Biochemist: The target is the flagellar transcriptional regulator FlhC from Cupriavidus: MDVHDIAGTAVAGSPAPVPRARPPRPGKSMLQDVEQIRLAIEMIGLGARLQVLESEVSLPRVRLIRLYKELCGVSPPKGMLPFSTDWFVSWRPNAHASMLLGAYRFMTSRGSLDGIRAVLSSYRMYREQLCATGEASQLSFTRAWTLVRFYERGMLRLARCRDCRGEYVVQADDARHRYVCGLCLPPARAGKGRKPAPAALAG

The starting binder is a nanobody, numbered sequentially along its chain: QVQLVESGGGLVQPGRSLRLSCAASGYTYSLDAAAWYRQAPGKQRELVASIDSSDKTNYADSVKGRFTISRDNGKNTVYLQMNSLKPEDTAVYYCNVNLTGYWGQGTQVTVSS

A model of the two together, with the target as the first chain:
Amino acid sequence: MDVHDIAGTAVAGSPAPVPRARPPRPGKSMLQDVEQIRLAIEMIGLGARLQVLESEVSLPRVRLIRLYKELCGVSPPKGMLPFSTDWFVSWRPNAHASMLLGAYRFMTSRGSLDGIRAVLSSYRMYREQLCATGEASQLSFTRAWTLVRFYERGMLRLARCRDCRGEYVVQADDARHRYVCGLCLPPARAGKGRKPAPAALAG
Amino acid sequence: QVQLVESGGGLVQPGRSLRLSCAASGYTYSLDAAAWYRQAPGKQRELVASIDSSDKTNYADSVKGRFTISRDNGKNTVYLQMNSLKPEDTAVYYCNVNLTGYWGQGTQVTVSS
């Protein structure tokens, strides 16, 4: 197998080296600082963890912690979310992850957004879709960011469901002959809990 | 400032081994997710190997059974053990940690007789 078999979902158009150096340089423009502070405020309001803030906002860590305390009244939580791909392929989180990546692909193609702005807009679209269906969110913002990054880094990919033709998240090394999503073939205990999210990603 | 520094590349004969290292200096978090990519001249960068926080590994088909990704958080370092090297493994190799946008300059691996 070569990369052509997965080029549309995994490593085609692999990330270019990211030019951003962190932390910010001394003497940075006040206008650039305002834009970064606004970005940080938006991300903190969505519940972003400090590591995600440091990855996306070009303010020094000390300023991010101070801003977080000013906004939330407490220090940022310590520790990191686990960077596990397996959580996104478990039945209920998988439906939500698939919705988010559908939104992300829409934002990066039709929406002409990229980077953290595409992630932010995708997360908002995901939340709006959940409100419309009454479903409780399975994805914190930090998990949504992680998911998009796993996708961009080729550690997760999308497969097309044989039955509904919707795209859903699978492990990048998933070599199944046939793909059927959890909405079309739910596990035996699916009726005991909350309904799976709708297949809004069906193309 | 965060820097990823890849090392351990070089010129080797087919069938030999190399061990690449990636040091994450200035980075204050543990290395929970890591990946190696490679880019040959005129080709797109491709994922070679990855490891997540649950130790789930993923390898490109062209390297399965020959390459092994690992990490040592005590040394803040990610490794790629490359055995049975082939000329088609010739590329610049890059690492990435914790899904960040930080990238190093890479390390050149050349496999040639």
């Amino acid at each position: 197998m070569d990369v052509h078999d997965i080029a549309g979902t995994a490593v085609a158009g692999s990330p270019a080296p990211v030019p951003r150096a962190r932390p910010p340089r001394p003497g940075k423009s006040m206008l650039q600082d305002v834009e970064q502070i606004r970005l940080a405020i938006e991300m903190i309001g969505l519940g972003a963890r400090l590591q995600v803030l440091e990855s996306e906002v070009s303010l020094p860590r000390v300023r991010l912690i101070r801003l977080y305390k000013e906004l939330c009244g407490v220090s940022p939580p310590k520790g990191m979310l686990p960077f596990s791909t397996d959580w996104f392929v478990s039945w209920r989180p998988n439906a939500h992850a698939s919705m988010l990546l559908g939104a992300y692909r829409f934002m990066t193609s039709r929406g002409s957004l990229d980077g953290i702005r595409a992630v932010l807009s995708s997360y908002r679209m995901y939340r709006e879709q959940l409100c419309a269906t009454g479903e409780a969110s399975q994805l914190s913002f930090t998990r949504a960011w992680t998911l998009v990054r796993f996708y961009e880094r080729g550690m997760l990919r999308l497969a097309r469901c044989r039955d509904c033709r919707g795209e859903y998240v699978v492990q990048a090394d998933d070599a199944r002959h046939r793909y059927v999503c959890g909405l079309c073939l739910p596990p035996a205990r699916a009726g005991k809990g909350r309904k799976p999210a709708p297949a809004a990603l069906a193309g | 400032q965060v820097q990823l520094v890849e090392s351990g590349g070089g010129l080797v004969q087919p069938g030999r081994s190399l061990r690449l290292s990636c040091a994450a200096s200035g980075y204050t978090y543990s290395l929970d997710a890591a990946a190696w990519y490679r880019q040959a001249p005129g080709k797109q960068r491709e994922l070679v190997a990855s490891i997540d926080s649950s130790d789930k590994t993923n390898y490109a088909d062209s390297v399965k059974g020959r390459f092994t990704i690992s990490r040592d958080n005590g040394k803040n370092t990610v490794y790629l053990q490359m055995n049975s090297l082939k000329p088609e493994d010739t590329a610049v190799y890059y690492c990435n940690v914790n899904l960040t946008g930080y990238w190093g300059q890479g390390t050149q691996v050349t496999v040639s007789s």

Structural biologist: None of these binders has been made or tested, so all structures and binding effects are predictions.

Biochemist: Suppose I claim that the S53->L variant and the starting nanobody bind about equally. True or false?

Structural biologist: False; the variant is predicted to bind better. In the binder's CDR2, S53 hydrogen-bonds to the backbone of target loop residues F83 and S84. Leucine gives up the side-chain bonds, but keeps the backbone-to-backbone bond with F83 and lies against the target's M80, F83 and S84. Covering this partly hydrophobic loop probably repays the loss. This design becomes our template, the one we build on and compare against.

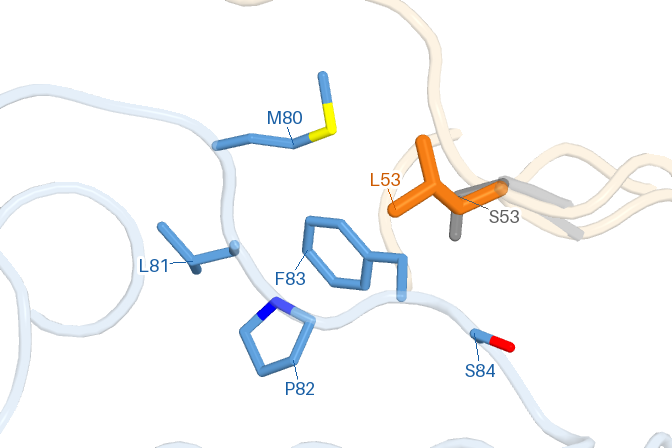
S53->L beside target M80, F83 and S84, with the old side chain gray, the new one orange and target residues blue. In every panel, a dashed line is a polar contact in that particular model; the text counts only contacts that most of the models share.

Biochemist: Is the L99->N variant worse at binding than the template?

Structural biologist: Yes, it is predicted to be far worse. L99 in CDR3 nestles among the target's F83, W145, T146, R149, F150 and R153, and its backbone hydrogen-bonds to R153. With asparagine, no reliable binding arrangement emerges. A polar amide is probably a poor substitute for leucine among those aromatic rings.

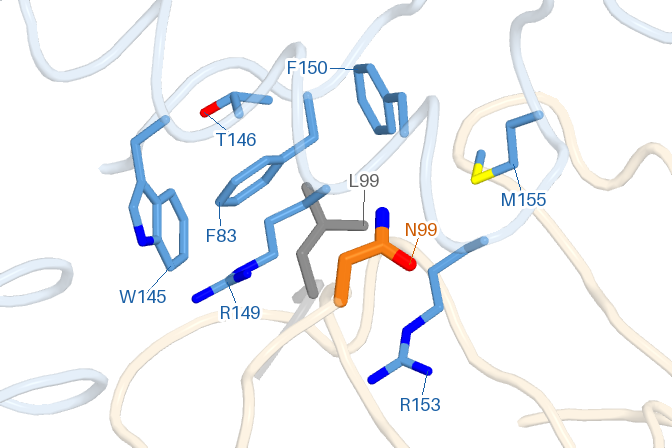
L99->N with target F83, W145, R149, F150 and R153.

Biochemist: If L31->I/N58->R went into the binder, would the complex be more or less stable?

Structural biologist: Less stable, by prediction. CDR1 position 31 has no consistent target contact with either side chain. In CDR2, N58 rests against target D173, whereas arginine forms salt bridges with D86 and D173 and hydrogen-bonds to Q171. However, the binder shifts. Its L47 reaches target M155, while its D52 trades contacts with target T85 for a bond to S84 and approaches the negatively charged D86. That repulsion may offset the gains, but I can't separate the two edits.

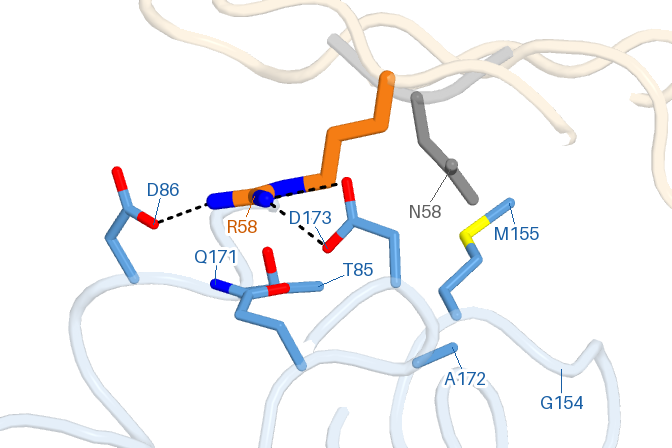
N58->R with target D86, Q171 and D173.

Biochemist: Does K56->S hurt binding?

Structural biologist: Yes, the predicted loss is large. K56 in CDR2 lies along target Q171 and forms a salt bridge with D173. Serine only grazes target T85 and D86, and the binder moves, so that its D52 no longer rests against T85. This acidic patch seems to call for lysine's charge and reach.

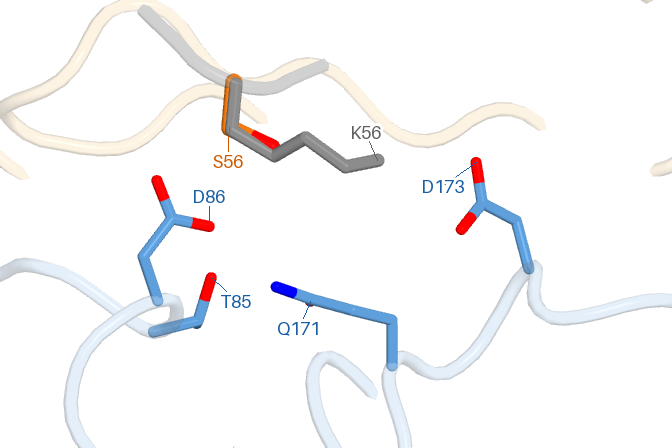
K56->S with target T85, D86, Q171 and D173.

Biochemist: Does G101->F make this a weaker binder?

Structural biologist: Yes, it is expected to be much weaker. G101 in CDR3 makes only glancing contact with target R20, A21 and R153. The phenylalanine variant can't be placed on the target with confidence. The ring may be too bulky, or the loop may not accommodate it without changing shape.

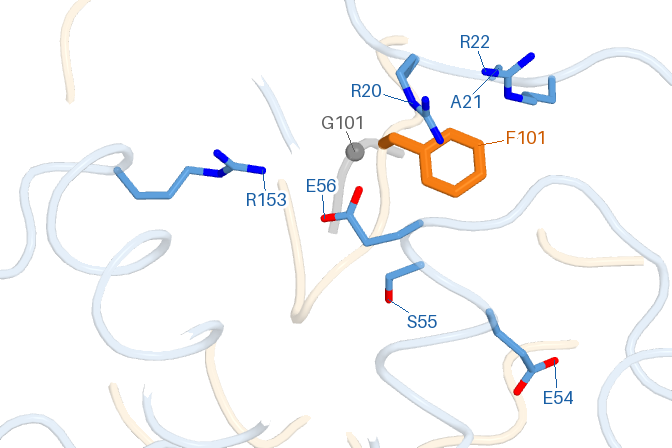
G101->F overlaid on the template's pose, with target R20, A21, S55 and R153.

Biochemist: True or false: the L53->A variant and the template bind about equally?

Structural biologist: False; computed binding is worse. Alanine preserves CDR2's backbone bond to target F83 and touches P82 and F83, but loses leucine's contacts with M80 and S84. That supports the idea that leucine helps by covering more of the target loop, so L53 stays.

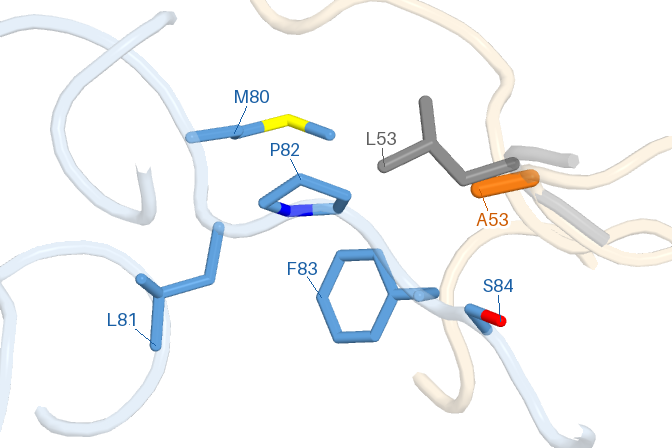
L53->A beside the target loop from M80 to S84.

Biochemist: Is the N98->Q/L99->Y design worse at binding than the template?

Structural biologist: Yes, far worse in the prediction. Both original CDR3 residues touch target F83, and L99 also fits against the helix carrying the target's W145 and F150. The variant has no dependable pose. Enlarging both side chains may overfill this site, though either edit alone could be responsible.

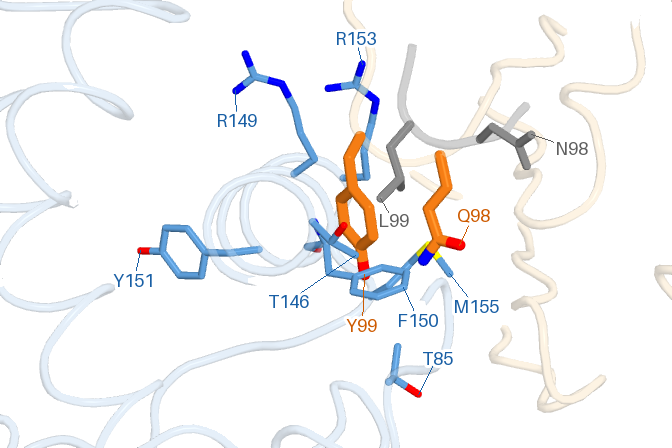
N98->Q/L99->Y overlaid on the template's pose, with target T146, R149, F150 and R153.

Biochemist: With L53->Q/N96->Y in the binder, would the complex be more or less stable?

Structural biologist: Much less stable, as modelled. In the template, L53 covers the target loop around F83, and N96 in CDR3 hydrogen-bonds to target R153. The edits make the former polar and replace the latter with a large ring. Either could disrupt the fit, but the variant's placement is too uncertain to say which contacts survive.

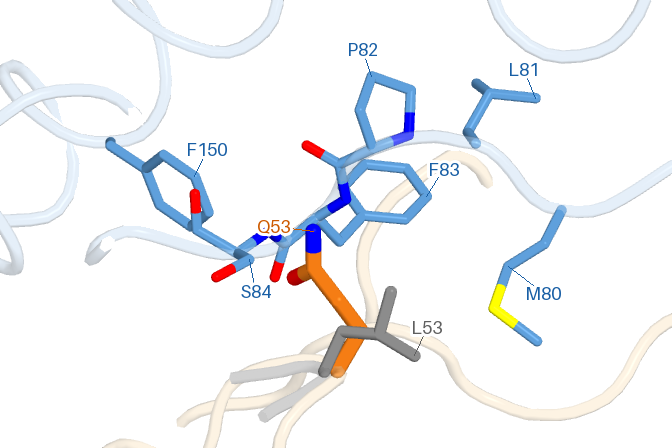
L53->Q overlaid on the template's pose, with target M80, F83, S84 and F150.

Biochemist: Does K56->N hurt the nanobody's binding?

Structural biologist: Yes, predicted binding suffers badly, and no clear pose emerges. Asparagine can hydrogen-bond, but it is shorter than lysine and can't replace the salt bridge to target D173. Taken with serine, it suggests that polarity alone isn't enough at this CDR2 position.

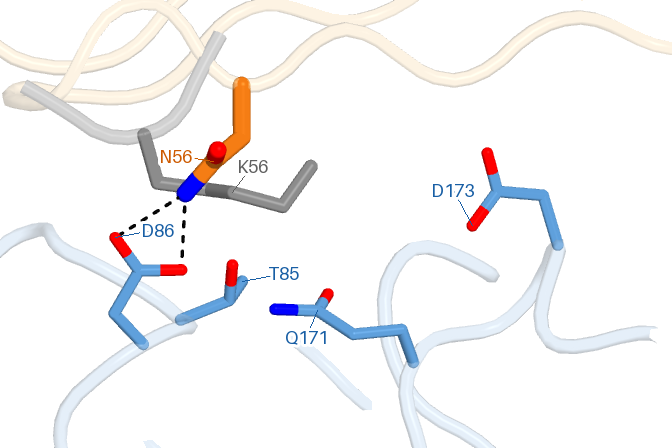
K56->N with target D86, Q171 and D173.

Biochemist: Does G101->Y weaken the binder?

Structural biologist: Yes, by a wide predicted margin. Glycine only brushes the target, yet tyrosine leaves the binder without a convincing placement, just as phenylalanine does. The added hydroxyl offers no rescue, which points to the large ring as the likely problem in this part of CDR3.

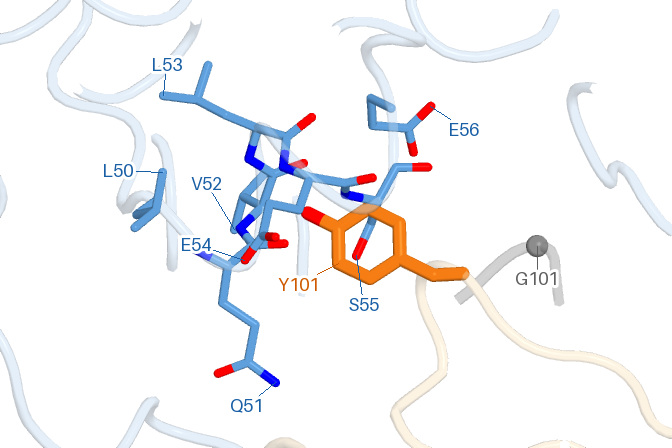
G101->Y overlaid on the template's pose, with target residues L50 to E56.

Biochemist: I claim the L99->R variant binds about as well as the template. True or false?

Structural biologist: False; it is predicted to bind far worse, with no trustworthy pose. Arginine would bring a positive charge into leucine's place among target F83, W145 and F150, close to the target's own R149 and R153. As with asparagine, the likely cost is losing a well-fitting hydrophobic side chain, perhaps compounded here by repulsion.

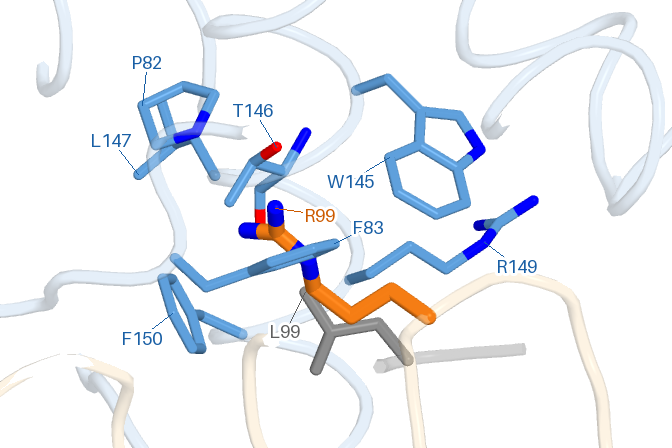
L99->R overlaid on the template's pose, with target F83, W145, R149 and F150.

Biochemist: Is the N58->R/G101->N design a worse binder than the template?

Structural biologist: No, it is predicted to be better. Binder R58 turns a simple contact with target D173 into salt bridges with D86 and D173, and lies against Q171. Binder N101 hydrogen-bonds to target R149 and R153, where glycine offers almost nothing. As the pose adjusts, binder K56 gains a salt bridge to D86 and binder L47 meets target M155, although binder D52 again leaves T85 and approaches D86.

Since R58 also appears in a losing design, it's tempting to credit N101, but neither edit is tried alone. Both join L53 in the new template.

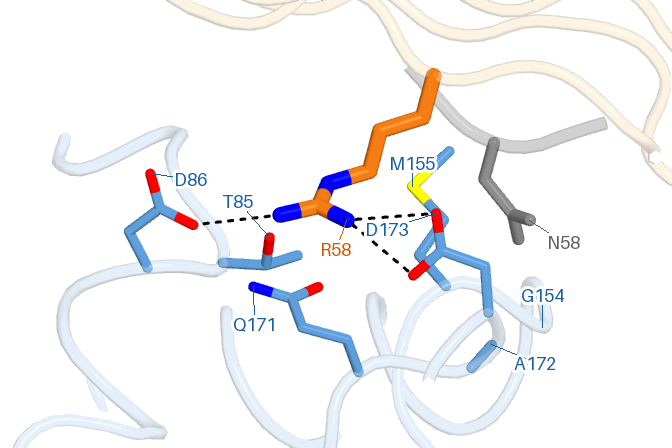
N58->R with target T85, D86, Q171 and D173.

Biochemist: If N101->V went into that template, would the complex be more or less stable?

Structural biologist: Far less stable, according to the prediction. Valine is close to asparagine in size, but its side chain can't hydrogen-bond to target R149 and R153. It merely skims them and the target's S55 and E56, and the binder shifts. This suggests that the amide matters, beyond simply being fairly small.

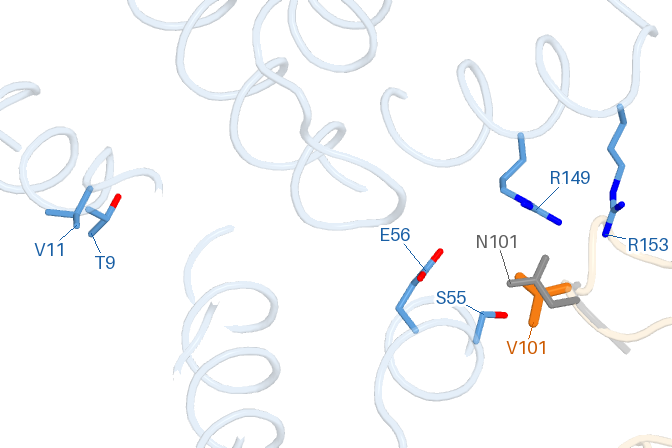
N101->V with target S55, E56, R149 and R153.

Biochemist: Does T28->N hurt binding?

Structural biologist: No, predicted binding is essentially unchanged. T28 in CDR1 hardly reaches target R61, while asparagine settles against it. That closer contact apparently adds little, and the template keeps threonine.

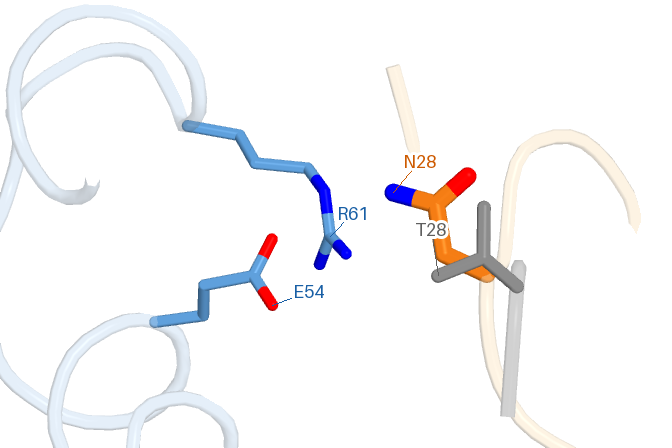
T28->N with target E54 and R61.

Biochemist: Does A35->F/L53->F make a weaker binder?

Structural biologist: Yes, a far weaker one in the prediction. A35 in CDR1 only grazes target M155, while phenylalanine presses against F150 and M155. At binder position 53, phenylalanine keeps the contact with target M80 and the backbone bond to F83, but exchanges packing against F83 for P82 and S84. The pose changes, and binder D32 gains a bond to the backbone of target L81. These contacts don't explain so large a loss, and neither edit can be singled out.

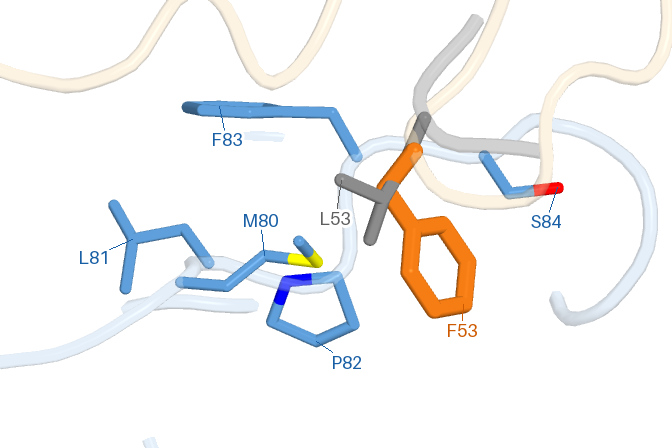
L53->F with target M80, P82, F83 and S84.

Biochemist: True or false: Y29->I leaves binding about equal to the template's?

Structural biologist: False; modelled binding is much worse. Y29 in CDR1 lies against target Q51 and E54 and hydrogen-bonds to E54 and R61, all in helices. Isoleucine has neither the flat ring nor the hydroxyl, and the variant finds no reliable pose. Tyrosine probably anchors this part of the interface.

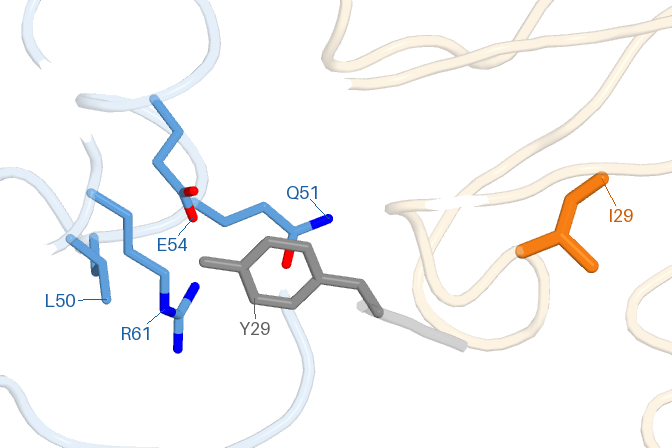
Y29->I overlaid on the template's pose, with target L50, Q51, E54 and R61.

Biochemist: Is the N101->M variant worse at binding than the template?

Structural biologist: Yes, it is computed to be far worse. Methionine touches target S55 and R149 but gives up asparagine's hydrogen bonds to R149 and R153. The binder also moves, and its Y29 stops resting against target E54. As with valine, nonpolar contact seems unable to replace those bonds.

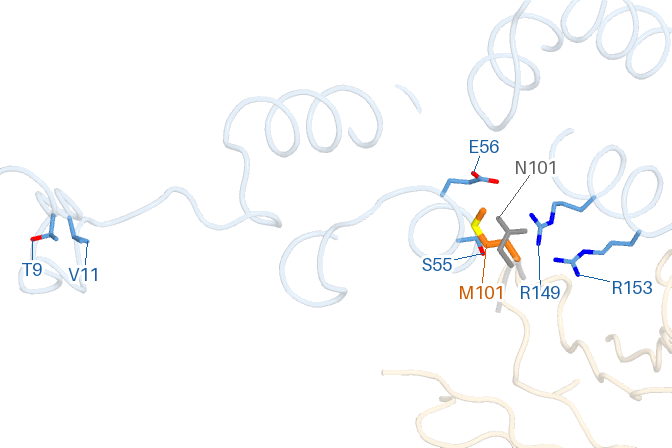
N101->M with target S55, R149 and R153.

Biochemist: Would A33->L make the complex more or less stable?

Structural biologist: More stable, by prediction. A33 in CDR1 touches only target F83, whereas leucine also reaches F150 and M155. The binder shifts, and its N101 gains a hydrogen bond to the backbone of target S55. Binder Y27 loses its bond to target Q51, and binder L53 its backbone bond to F83. Filling out the hydrophobic patch apparently outweighs those losses, and the edit is kept.

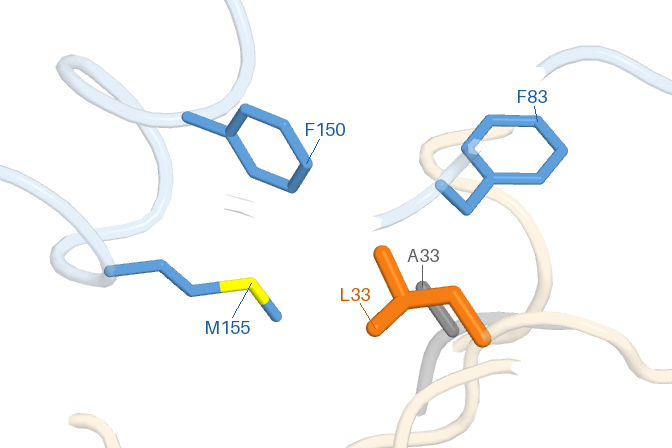
A33->L with target F83, F150 and M155.

Biochemist: Which design is best overall?

Structural biologist: The one carrying A33->L/S53->L/N58->R/G101->N. It is predicted to bind far better than the starting nanobody, with a confidently modelled interface. Its sequence is: QVQLVESGGGLVQPGRSLRLSCAASGYTYSLDLAAWYRQAPGKQRELVASIDLSDKTRYADSVKGRFTISRDNGKNTVYLQMNSLKPEDTAVYYCNVNLTNYWGQGTQVTVSS

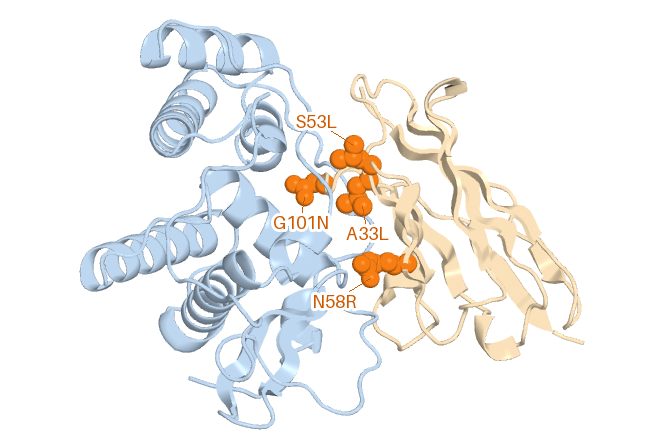
The final complex, with the target pale blue, the binder pale orange and the side chains from A33->L/S53->L/N58->R/G101->N as orange spheres.

Biochemist: So what does this target want from a binder?

Structural biologist: The predictions favor medium-sized hydrophobic side chains around the target's F83, F150 and M155, supplied by leucines at binder positions 33 and 99. Leucine also beats serine and alanine at binder position 53, though its contacts are no longer prominent in the final pose.

Around that patch, they favor matched polar groups. Binder K56 and R58 offer long, positive side chains to the target's acidic D86 and D173, although R58's separate contribution is unknown. Binder N101 hydrogen-bonds to target R149 and R153, and R153 is also held by the binder's Y37, N96 and CDR3 backbone. Binder Y29 supplies a ring against target Q51 and hydrogen bonds to E54 and R61.

In the binder, the predictions disfavor polar or charged replacements for L99, short neutral residues at 56, isoleucine at 29, and aromatic or aliphatic side chains at 101. The paired edits that add aromatic rings near the hydrophobic patch also fare badly, even where they add contacts, so fit appears to matter more there than bulk.